# Antibody mutations against a helix-turn-helix protein from Arthrobacter alpinus

An aspartate in a loop marks this site on the target, a helix-turn-helix protein from Arthrobacter alpinus. The helix leading up to it presents a methionine, a valine and several charged side chains. All structures and binding outcomes described here were computed, not measured.

Target sequence: MFMSDLEDKKILALGKAIKMEMVGQDLTQKVLADKIGIHRETLSRYLSGAAGYNMPIGILFQISNTLGVSVQDLVERAEARL

Starting antibody Fv: VH: EVQLQQSGAELVRPGASVKLSCTASGFTSTRRNFHWVKQRPEQGLEWIGRINPRNGDTRYAPKFQDKATITADTSSNTAYLQLSSLTSEDTAVYYCTRNSVSLFVGMDYWGQGTTLTVSS VL: DIQMTQTTSSLSASLGDRVTISCRASQDVDEFINWYQQKPDGTVKLLIYYADLRASGVPSRFSGSGSGTDYSLTISNLEQEDIATYFCQQLNNLPRTFGGGTKLEIK

A model of the two together, with the target as the first chain:
């Protein structure tokens, strides 16, 4: 698997940071997907960093609003793992 | 100082019910979930369930669905675990725990435990 | 339910040793693994969350690792205060399930 360098690692880490907050709130991917108006499978691909499934920035803000966690906090949490 | 203070030990008869309490103090937010965990004398830990004290939403492990009822009182920052139709298998130490505010998964504050003994 | 297995139920080591405690999940838990320390008096604290992140105030001699189904807690430079039982927990699925625990004794 060839992902471009640090940027791909950051995208994967962001998905994991979102999953961490969801687990903390006992929120499933199905429920989150319903709340933001996308299919659960699409959300799963965004959160797993699947090739070709880069999360649109609008979706990131919808996730942020639904979870009550700023985009800044999510990115900071993602980078703490790198 | 952050604390989860649990109610005292209980000795009860089979078939009865009991209600255990857990009061949080020193937390900056009252919105985080309370969890309850069972530890039997010889063994490990079992997650019973949790409550979101802000809206009363609960989740239970299937094993405890018909055994346990978790409630909360936000005015006193207290969560409760009610156990019904007690049997000797309910003899255990019961812990309450609470999620932290930060980047987080799980239960980072634990109460001191409440011993429940179910005996004839 | 996801079963969590800690095959070593008790472990004996000397002060200053490095020990590794293993935890296996019955399916991939995507690194949503916590480690807890339960002292002999019953007090429990979180040591490691999300497989390898130390909780606040936890000494650097505690570290976590793993992925997929296989996870471990490593304790270096064992100290007397490390006498405890160590539990893993998966948080990927409901119900949140725990391993059976590994009791650490210092000889």
């Amino acid at each position: 698997m060839f992902m471009s360098d640090l940027e791909d690692k950051k995208i994967l880490a962001l998905g994991k940071a979102i999953k961490m907050e969801m687990v903390g709130q006992d929120l499933t991917q199905k429920v989150l997907a319903d709340k933001i108006g996308i299919h659960r499978e699409t959300l799963s691909r965004y959160l797993s960093g699947a090739a070709g499934y880069n999360m649109p920035i609008g979706i990131l803000f919808q996730i942020s609003n639904t979870l009550g966690v700023s985009v800044q906090d999510l990115v900071e949490r993602a980078e703490a793992r790198l | 100082e952050v604390q989860l203070q649990q109610s005292g030990a209980e000795l009860v008869r089979p078939g009865a019910s009991v209600k255990l309490s857990c009061t949080a103090s020193g937390f900056t937010s009252t919105r985080r979930n309370f969890h309850w965990v069972k530890q039997r004398p010889e063994q490990g830990l079992e997650w019973i369930g949790r409550i979101n004290p802000r809206n009363g939403d609960t989740r239970y492990a299937p094993k405890f669905q018909d055994k346990a009822t978790i409630t909360a009182d936000t005015s006193s920052n207290t969560a409760y675990l009610q156990l019904s139709s007690l049997t000797s298998e309910d003899t255990a130490v019961y812990y309450c725990t609470r999620n932290s505010v930060s980047l987080f998964v799980g239960m980072d504050y634990w109460g001191q435990g409440t011993t429940l003994t179910v005996s004839s | 339910d996801i079963q969590m297995t800690q095959t070593t139920s008790s472990l004996s080591a000397s002060l200053g040793d490095r020990v590794t405690i293993s935890c296996r999940a019955s399916q991939d838990v995507d690194e949503f693994i916590n480690w807890y320390q339960q002292k002999p008096d019953g007090t429990v604290k979180l040591l490691i969350y999300y497989a390898d992140l130390r909780a606040s105030g936890v000494p650097s001699r505690f570290s976590g690792s793993g992925s997929g189904t296989d996870y471990s807690l490593t304790i270096s430079n064992l100290e007397q205060e490390d006498i405890a039982t160590y539990f893993c927990q998966q948080l990927n699925n409901l119900p949140r399930t725990f391993g059976g625990g590994t009791k650490l004794e210092i000889k």

Numbering is sequential along each chain. Antibody residues are labelled heavy or light, and all others belong to the target.

In the starting model, Asp26 formed salt bridges with heavy Arg50 and light Arg96. Light Phe32, light Tyr50 and heavy Val105 lay against Met20, while acidic light-chain residues paired with Lys16, Lys19 and Arg81. Each candidate was made from, and compared with, the best design so far, called the incumbent.

## Heavy Asn33→Lys / light Asp30→Thr / light Tyr50→Met

This combination was predicted to impair binding. Heavy Asn33 (CDR-H1) had hydrogen-bonded to Asp26, and light Asp30 (CDR-L1) had formed a salt bridge with Lys19. Light Tyr50 (CDR-L2) had rested against Lys16, Met20 and Arg81, with a backbone hydrogen bond to the last. The candidate could not be placed reliably on the target. Losing a charge pair and a broad aromatic surface may both have mattered, but no mutation could be blamed individually.

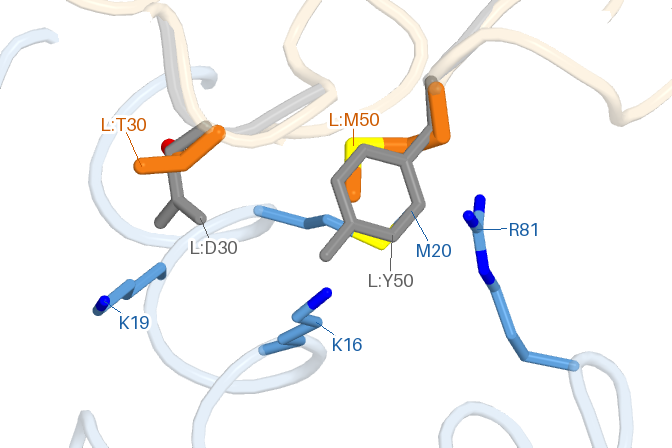
Light Tyr50→Met and Asp30→Thr, overlaid on the earlier pose near Lys16, Lys19, Met20 and Arg81, with old side chains gray, new ones orange and target residues blue. In every panel, a dashed line is a polar contact in that particular model; the discussion ignores those that don't recur across predictions.

## Light Leu94→Gln

The calculation was indifferent to this mutation, and the incumbent stayed. Leucine and glutamine at this CDR-L3 position both only grazed Asp26, so a neutral polar group appeared to offer no advantage.

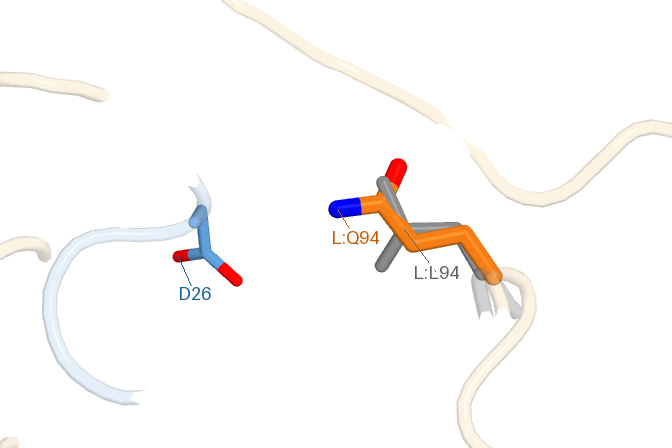
Light Leu94→Gln beside Asp26.

## Light Asp52→Tyr

Tyrosine here was expected to hurt. The CDR-L2 aspartate had formed a salt bridge with Arg81, which an uncharged ring cannot replace, and the mutant had no dependable pose. The lost charge or the added bulk may have been responsible.

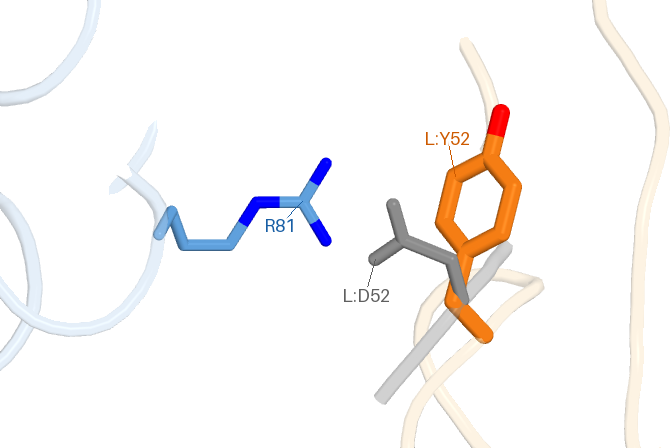
Light Asp52→Tyr near Arg81.

## Heavy Val105→Gln

Predicted binding was essentially unchanged, and the mutation was not retained. Valine in CDR-H3 had lain against Met20 and Val23, whereas glutamine made no lasting target contact. That hydrophobic contact therefore seemed dispensable.

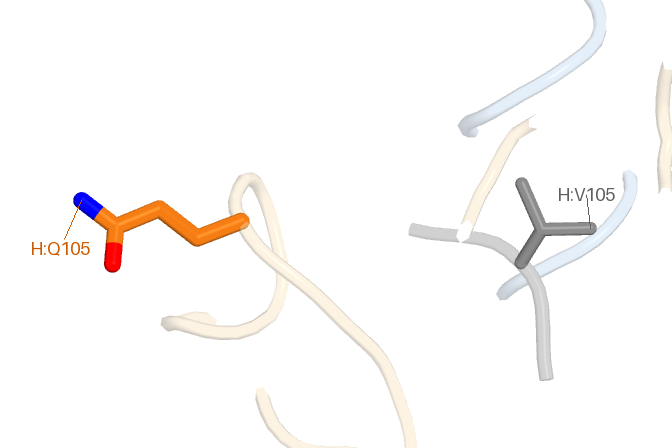
Heavy Val105→Gln, with the old antibody overlaid on the new pose and no target residue close enough to draw.

## Heavy Asn33→Tyr

This candidate was predicted to bind more tightly and became the incumbent. The asparagine's hydrogen bond to Asp26 gave way to glancing contact between the tyrosine and Gly24 and Gln25. Light Leu94 settled against Asp26, while heavy Arg50 lost its close packing there and light Leu91 eased away from Val23. The larger ring may have changed how the antibody sat around the end of the helix, although no single contact explained the gain.

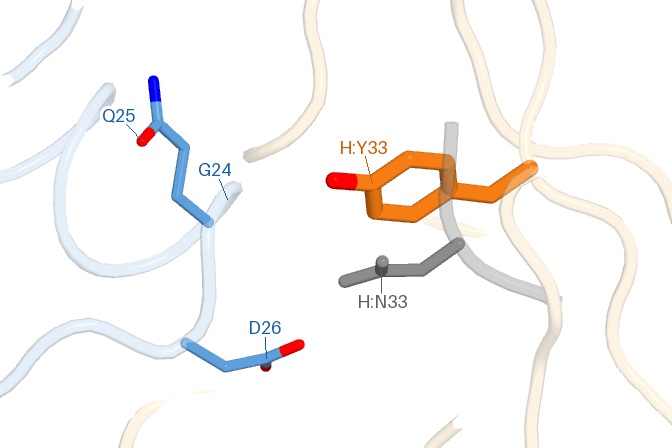
Heavy Asn33→Tyr beside Gly24, Gln25 and Asp26.

## Heavy Val105→Ile

Isoleucine was expected neither to help nor to hurt, and was not adopted. Valine by now had no persistent contact with the target, and the extra methylene group created none.

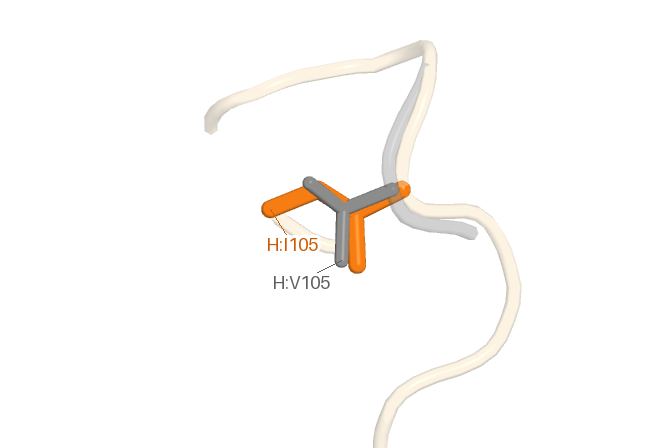
Heavy Val105→Ile, with no target residue close enough to draw.

## Light Leu53→Ser

The calculation favored serine, which was carried forward. Both side chains at this CDR-L2 position only brushed Arg81, and elsewhere light Arg96 lost its hydrogen bond to the Val23 backbone. A small polar group may suit the charged surroundings better than leucine, but the contacts did not account for the result.

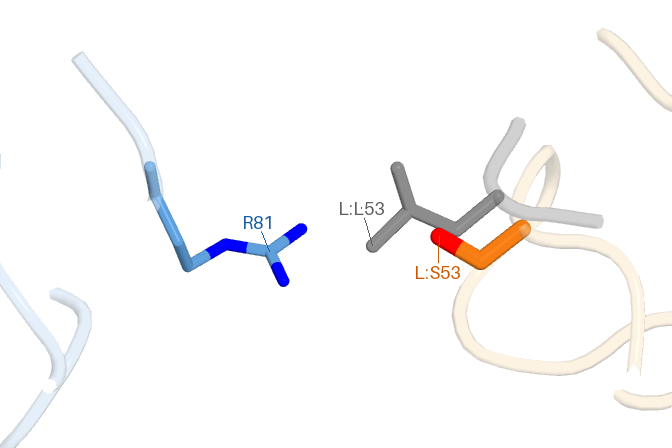
Light Leu53→Ser near Arg81.

## Heavy Leu103→Asn / heavy Val105→Ile / light Asn92→Tyr

Together these mutations were inferior by the score. Heavy Leu103 (CDR-H3) had covered Gly24 and light Asn92 (CDR-L3) had skimmed Val23, but neither replacement held a contact. The pose shifted, bringing heavy Ile105 against Met20, heavy Tyr33 into packing and a backbone hydrogen bond with Gln25, and light Glu31 into a salt bridge with Lys16.

Glycine leaves a flat patch on a helix that leucine can cover, so uncovering it was a plausible cost. Since Val105→Ile alone had been neutral, suspicion fell on the other two mutations, which were not separated.

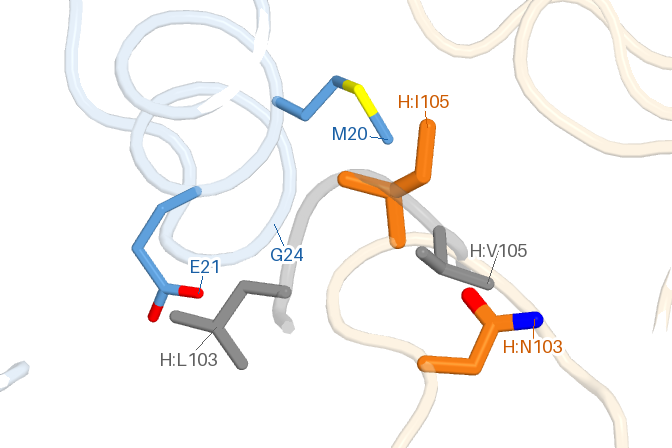
Heavy Leu103→Asn and Val105→Ile near Met20, Glu21 and Gly24, with the old antibody overlaid on the new pose.

## Heavy Arg54→Gly / heavy Asn55→Thr / heavy Phe104→Leu

Weaker binding was predicted for this candidate. The CDR-H2 positions 54 and 55 had no stable target contact before or after. In CDR-H3, heavy Phe104 had rested on Met20; leucine kept that contact and also reached Arg77. Heavy Leu103 left Gly24, and light Tyr50 traded packing on Arg81 for Lys16. New hydrogen bonds, from heavy Arg31 to the Leu67 backbone and from light Ser53 to Arg81, evidently did not compensate.

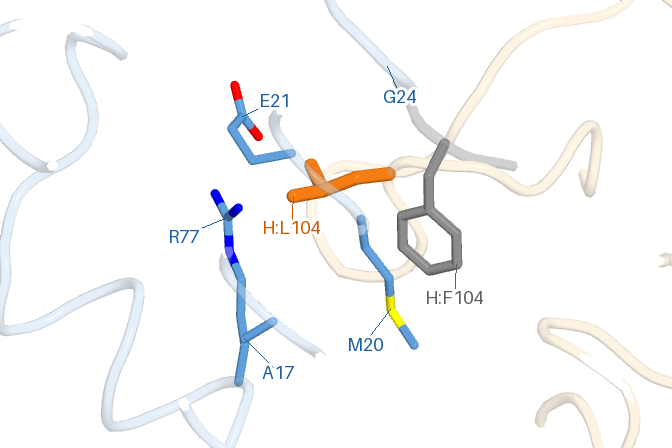
Heavy Phe104→Leu among Ala17, Met20, Glu21, Gly24 and Arg77.

## Heavy Phe104→Leu

On its own, this mutation was disfavored by the calculation. Leucine lay against Glu21 and Arg77 instead of Met20. Heavy Val105 moved onto Met20 and light Tyr50 onto Lys16, but heavy Arg31 came close to the like-charged Arg77. Heavy Leu103 again left Gly24. Aromatic rings pair well with methionine, and the two leucine candidates suggested that phenylalanine also helped hold its neighbor over the glycine.

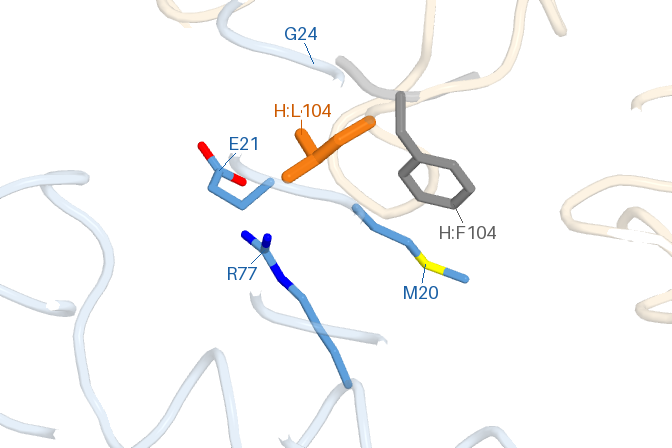
Heavy Phe104→Leu near Met20, Glu21, Gly24 and Arg77.

## Heavy Tyr33→Asn

Restoring the original residue was predicted to impair binding. Tyrosine had lightly touched Gly24, Gln25 and Asp26, whereas asparagine only grazed Gly24 and did not recover its hydrogen bond. In the shifted pose, heavy Val105 met Met20 and Val23 and light Tyr49 met Met20, while heavy Leu103 lost Gly24. This supported the inference that tyrosine mattered through the placement of the antibody.

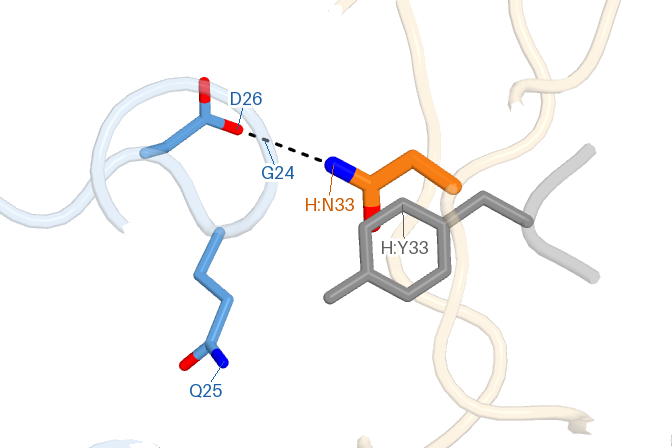
Heavy Tyr33→Asn beside Gly24, Gln25 and Asp26.

## Heavy Ser102→Asp / heavy Val105→Ile / light Asn93→Arg

This set was expected to help, and all three mutations entered the incumbent. Heavy Ser102 (CDR-H3) had made no consistent contact, while aspartate came just within reach of Arg77. Heavy position 105 and light position 93 (CDR-L3) engaged the target neither before nor after. Attraction between the aspartate and Arg77 was a possible explanation, but no salt bridge appeared and its contribution was not isolated.

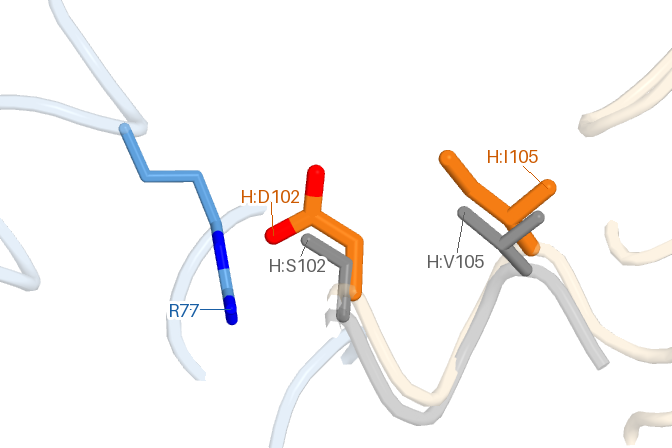
Heavy Ser102→Asp and Val105→Ile, with Arg77 drawn.

## Light Leu94→Glu

Glutamate was predicted to impair binding severely. Leucine had been nestled against Asp26, and the mutant yielded no trustworthy pose. Similarly sized glutamine had been tolerated in the starting design, which pointed to repulsion between the carboxylates, although that earlier comparison preceded the closer leucine contact.

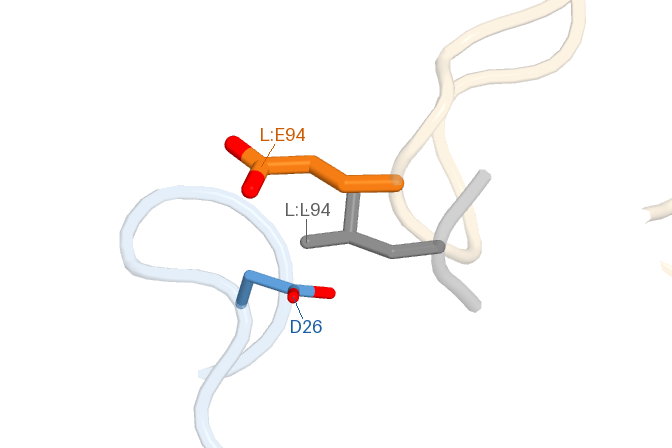
Light Leu94→Glu beside Asp26.

## Light Arg96→Lys

The lysine candidate was superior by the score and replaced the incumbent. Both residues at this CDR-L3 position formed a salt bridge with Asp26. Arginine had already lost its hydrogen bond to Val23, so the slimmer lysine may have supplied the charge with an easier fit; the contacts themselves showed no difference.

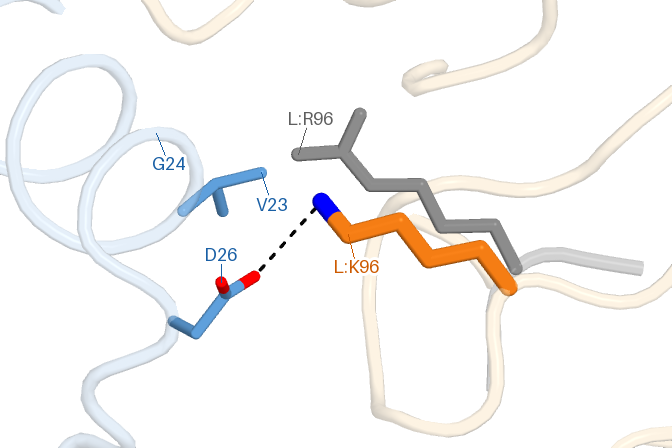
Light Arg96→Lys near Val23, Gly24 and Asp26.

## Light Leu91→Val

This candidate was predicted to bind far more weakly. Leucine and valine at this CDR-L3 position both made only marginal contact with Val23, yet the pose moved. Heavy Leu103 went from Gly24 to Arg77, and heavy Phe104 lost Met20, which heavy Ile105 and light Tyr49 met instead. Leucine may have supported the neighboring CDR-H3 loop in a way that the shorter, β-branched valine could not.

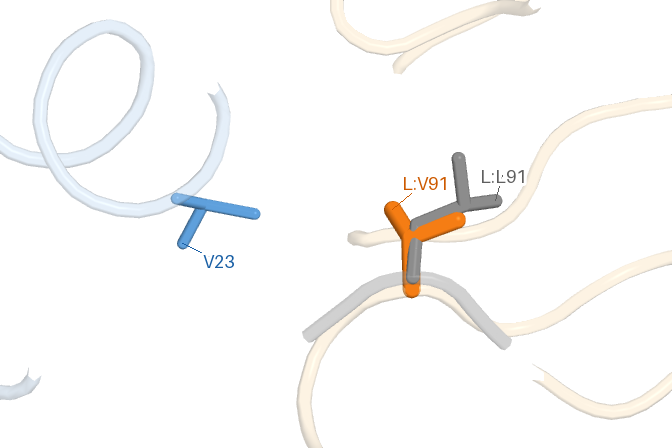
Light Leu91→Val beside Val23.

## The final design

The best design was the light Arg96→Lys candidate, which carried heavy Asn33→Tyr / Ser102→Asp / Val105→Ile and light Leu53→Ser / Asn93→Arg / Arg96→Lys. It was predicted to bind far more tightly than the starting antibody, with a confidently modelled interface.

Final sequence: VH: EVQLQQSGAELVRPGASVKLSCTASGFTSTRRYFHWVKQRPEQGLEWIGRINPRNGDTRYAPKFQDKATITADTSSNTAYLQLSSLTSEDTAVYYCTRNSVDLFIGMDYWGQGTTLTVSS VL: DIQMTQTTSSLSASLGDRVTISCRASQDVDEFINWYQQKPDGTVKLLIYYADSRASGVPSRFSGSGSGTDYSLTISNLEQEDIATYFCQQLNRLPKTFGGGTKLEIK

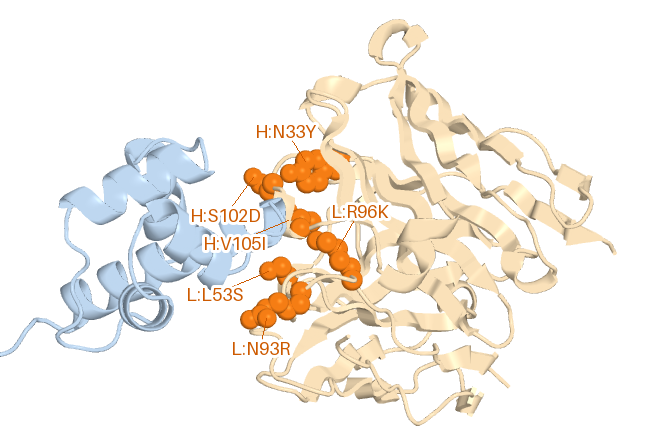
The final complex, with the target pale blue, the antibody pale orange and side chains that differ from the start as orange spheres.

## What the predictions favored at this site

At Asp26, the predictions favored positive partners, heavy Arg50 and light Lys96, with an uncharged neighbor at light 94. Along the helix they favored aromatic cover: heavy Phe104 on Met20, light Phe32 on Met20 and Val23, and light Tyr50 on Lys16 and Met20. Heavy Leu103 covered Gly24, and light Asp30 paired with Lys19. Tyrosine at heavy 33, serine at light 53 and leucine at light 91 were preferred despite little direct contact, while heavy 105 tolerated every residue tried.

The changes to avoid, by these predictions, were a negative charge beside Asp26, tyrosine in place of light Asp52, and smaller side chains at heavy 104 or light 91. Several disfavored candidates gained contacts elsewhere while heavy Leu103 or its replacement left Gly24, suggesting that keeping CDR-H3 seated on the helix mattered more than adding interactions around it.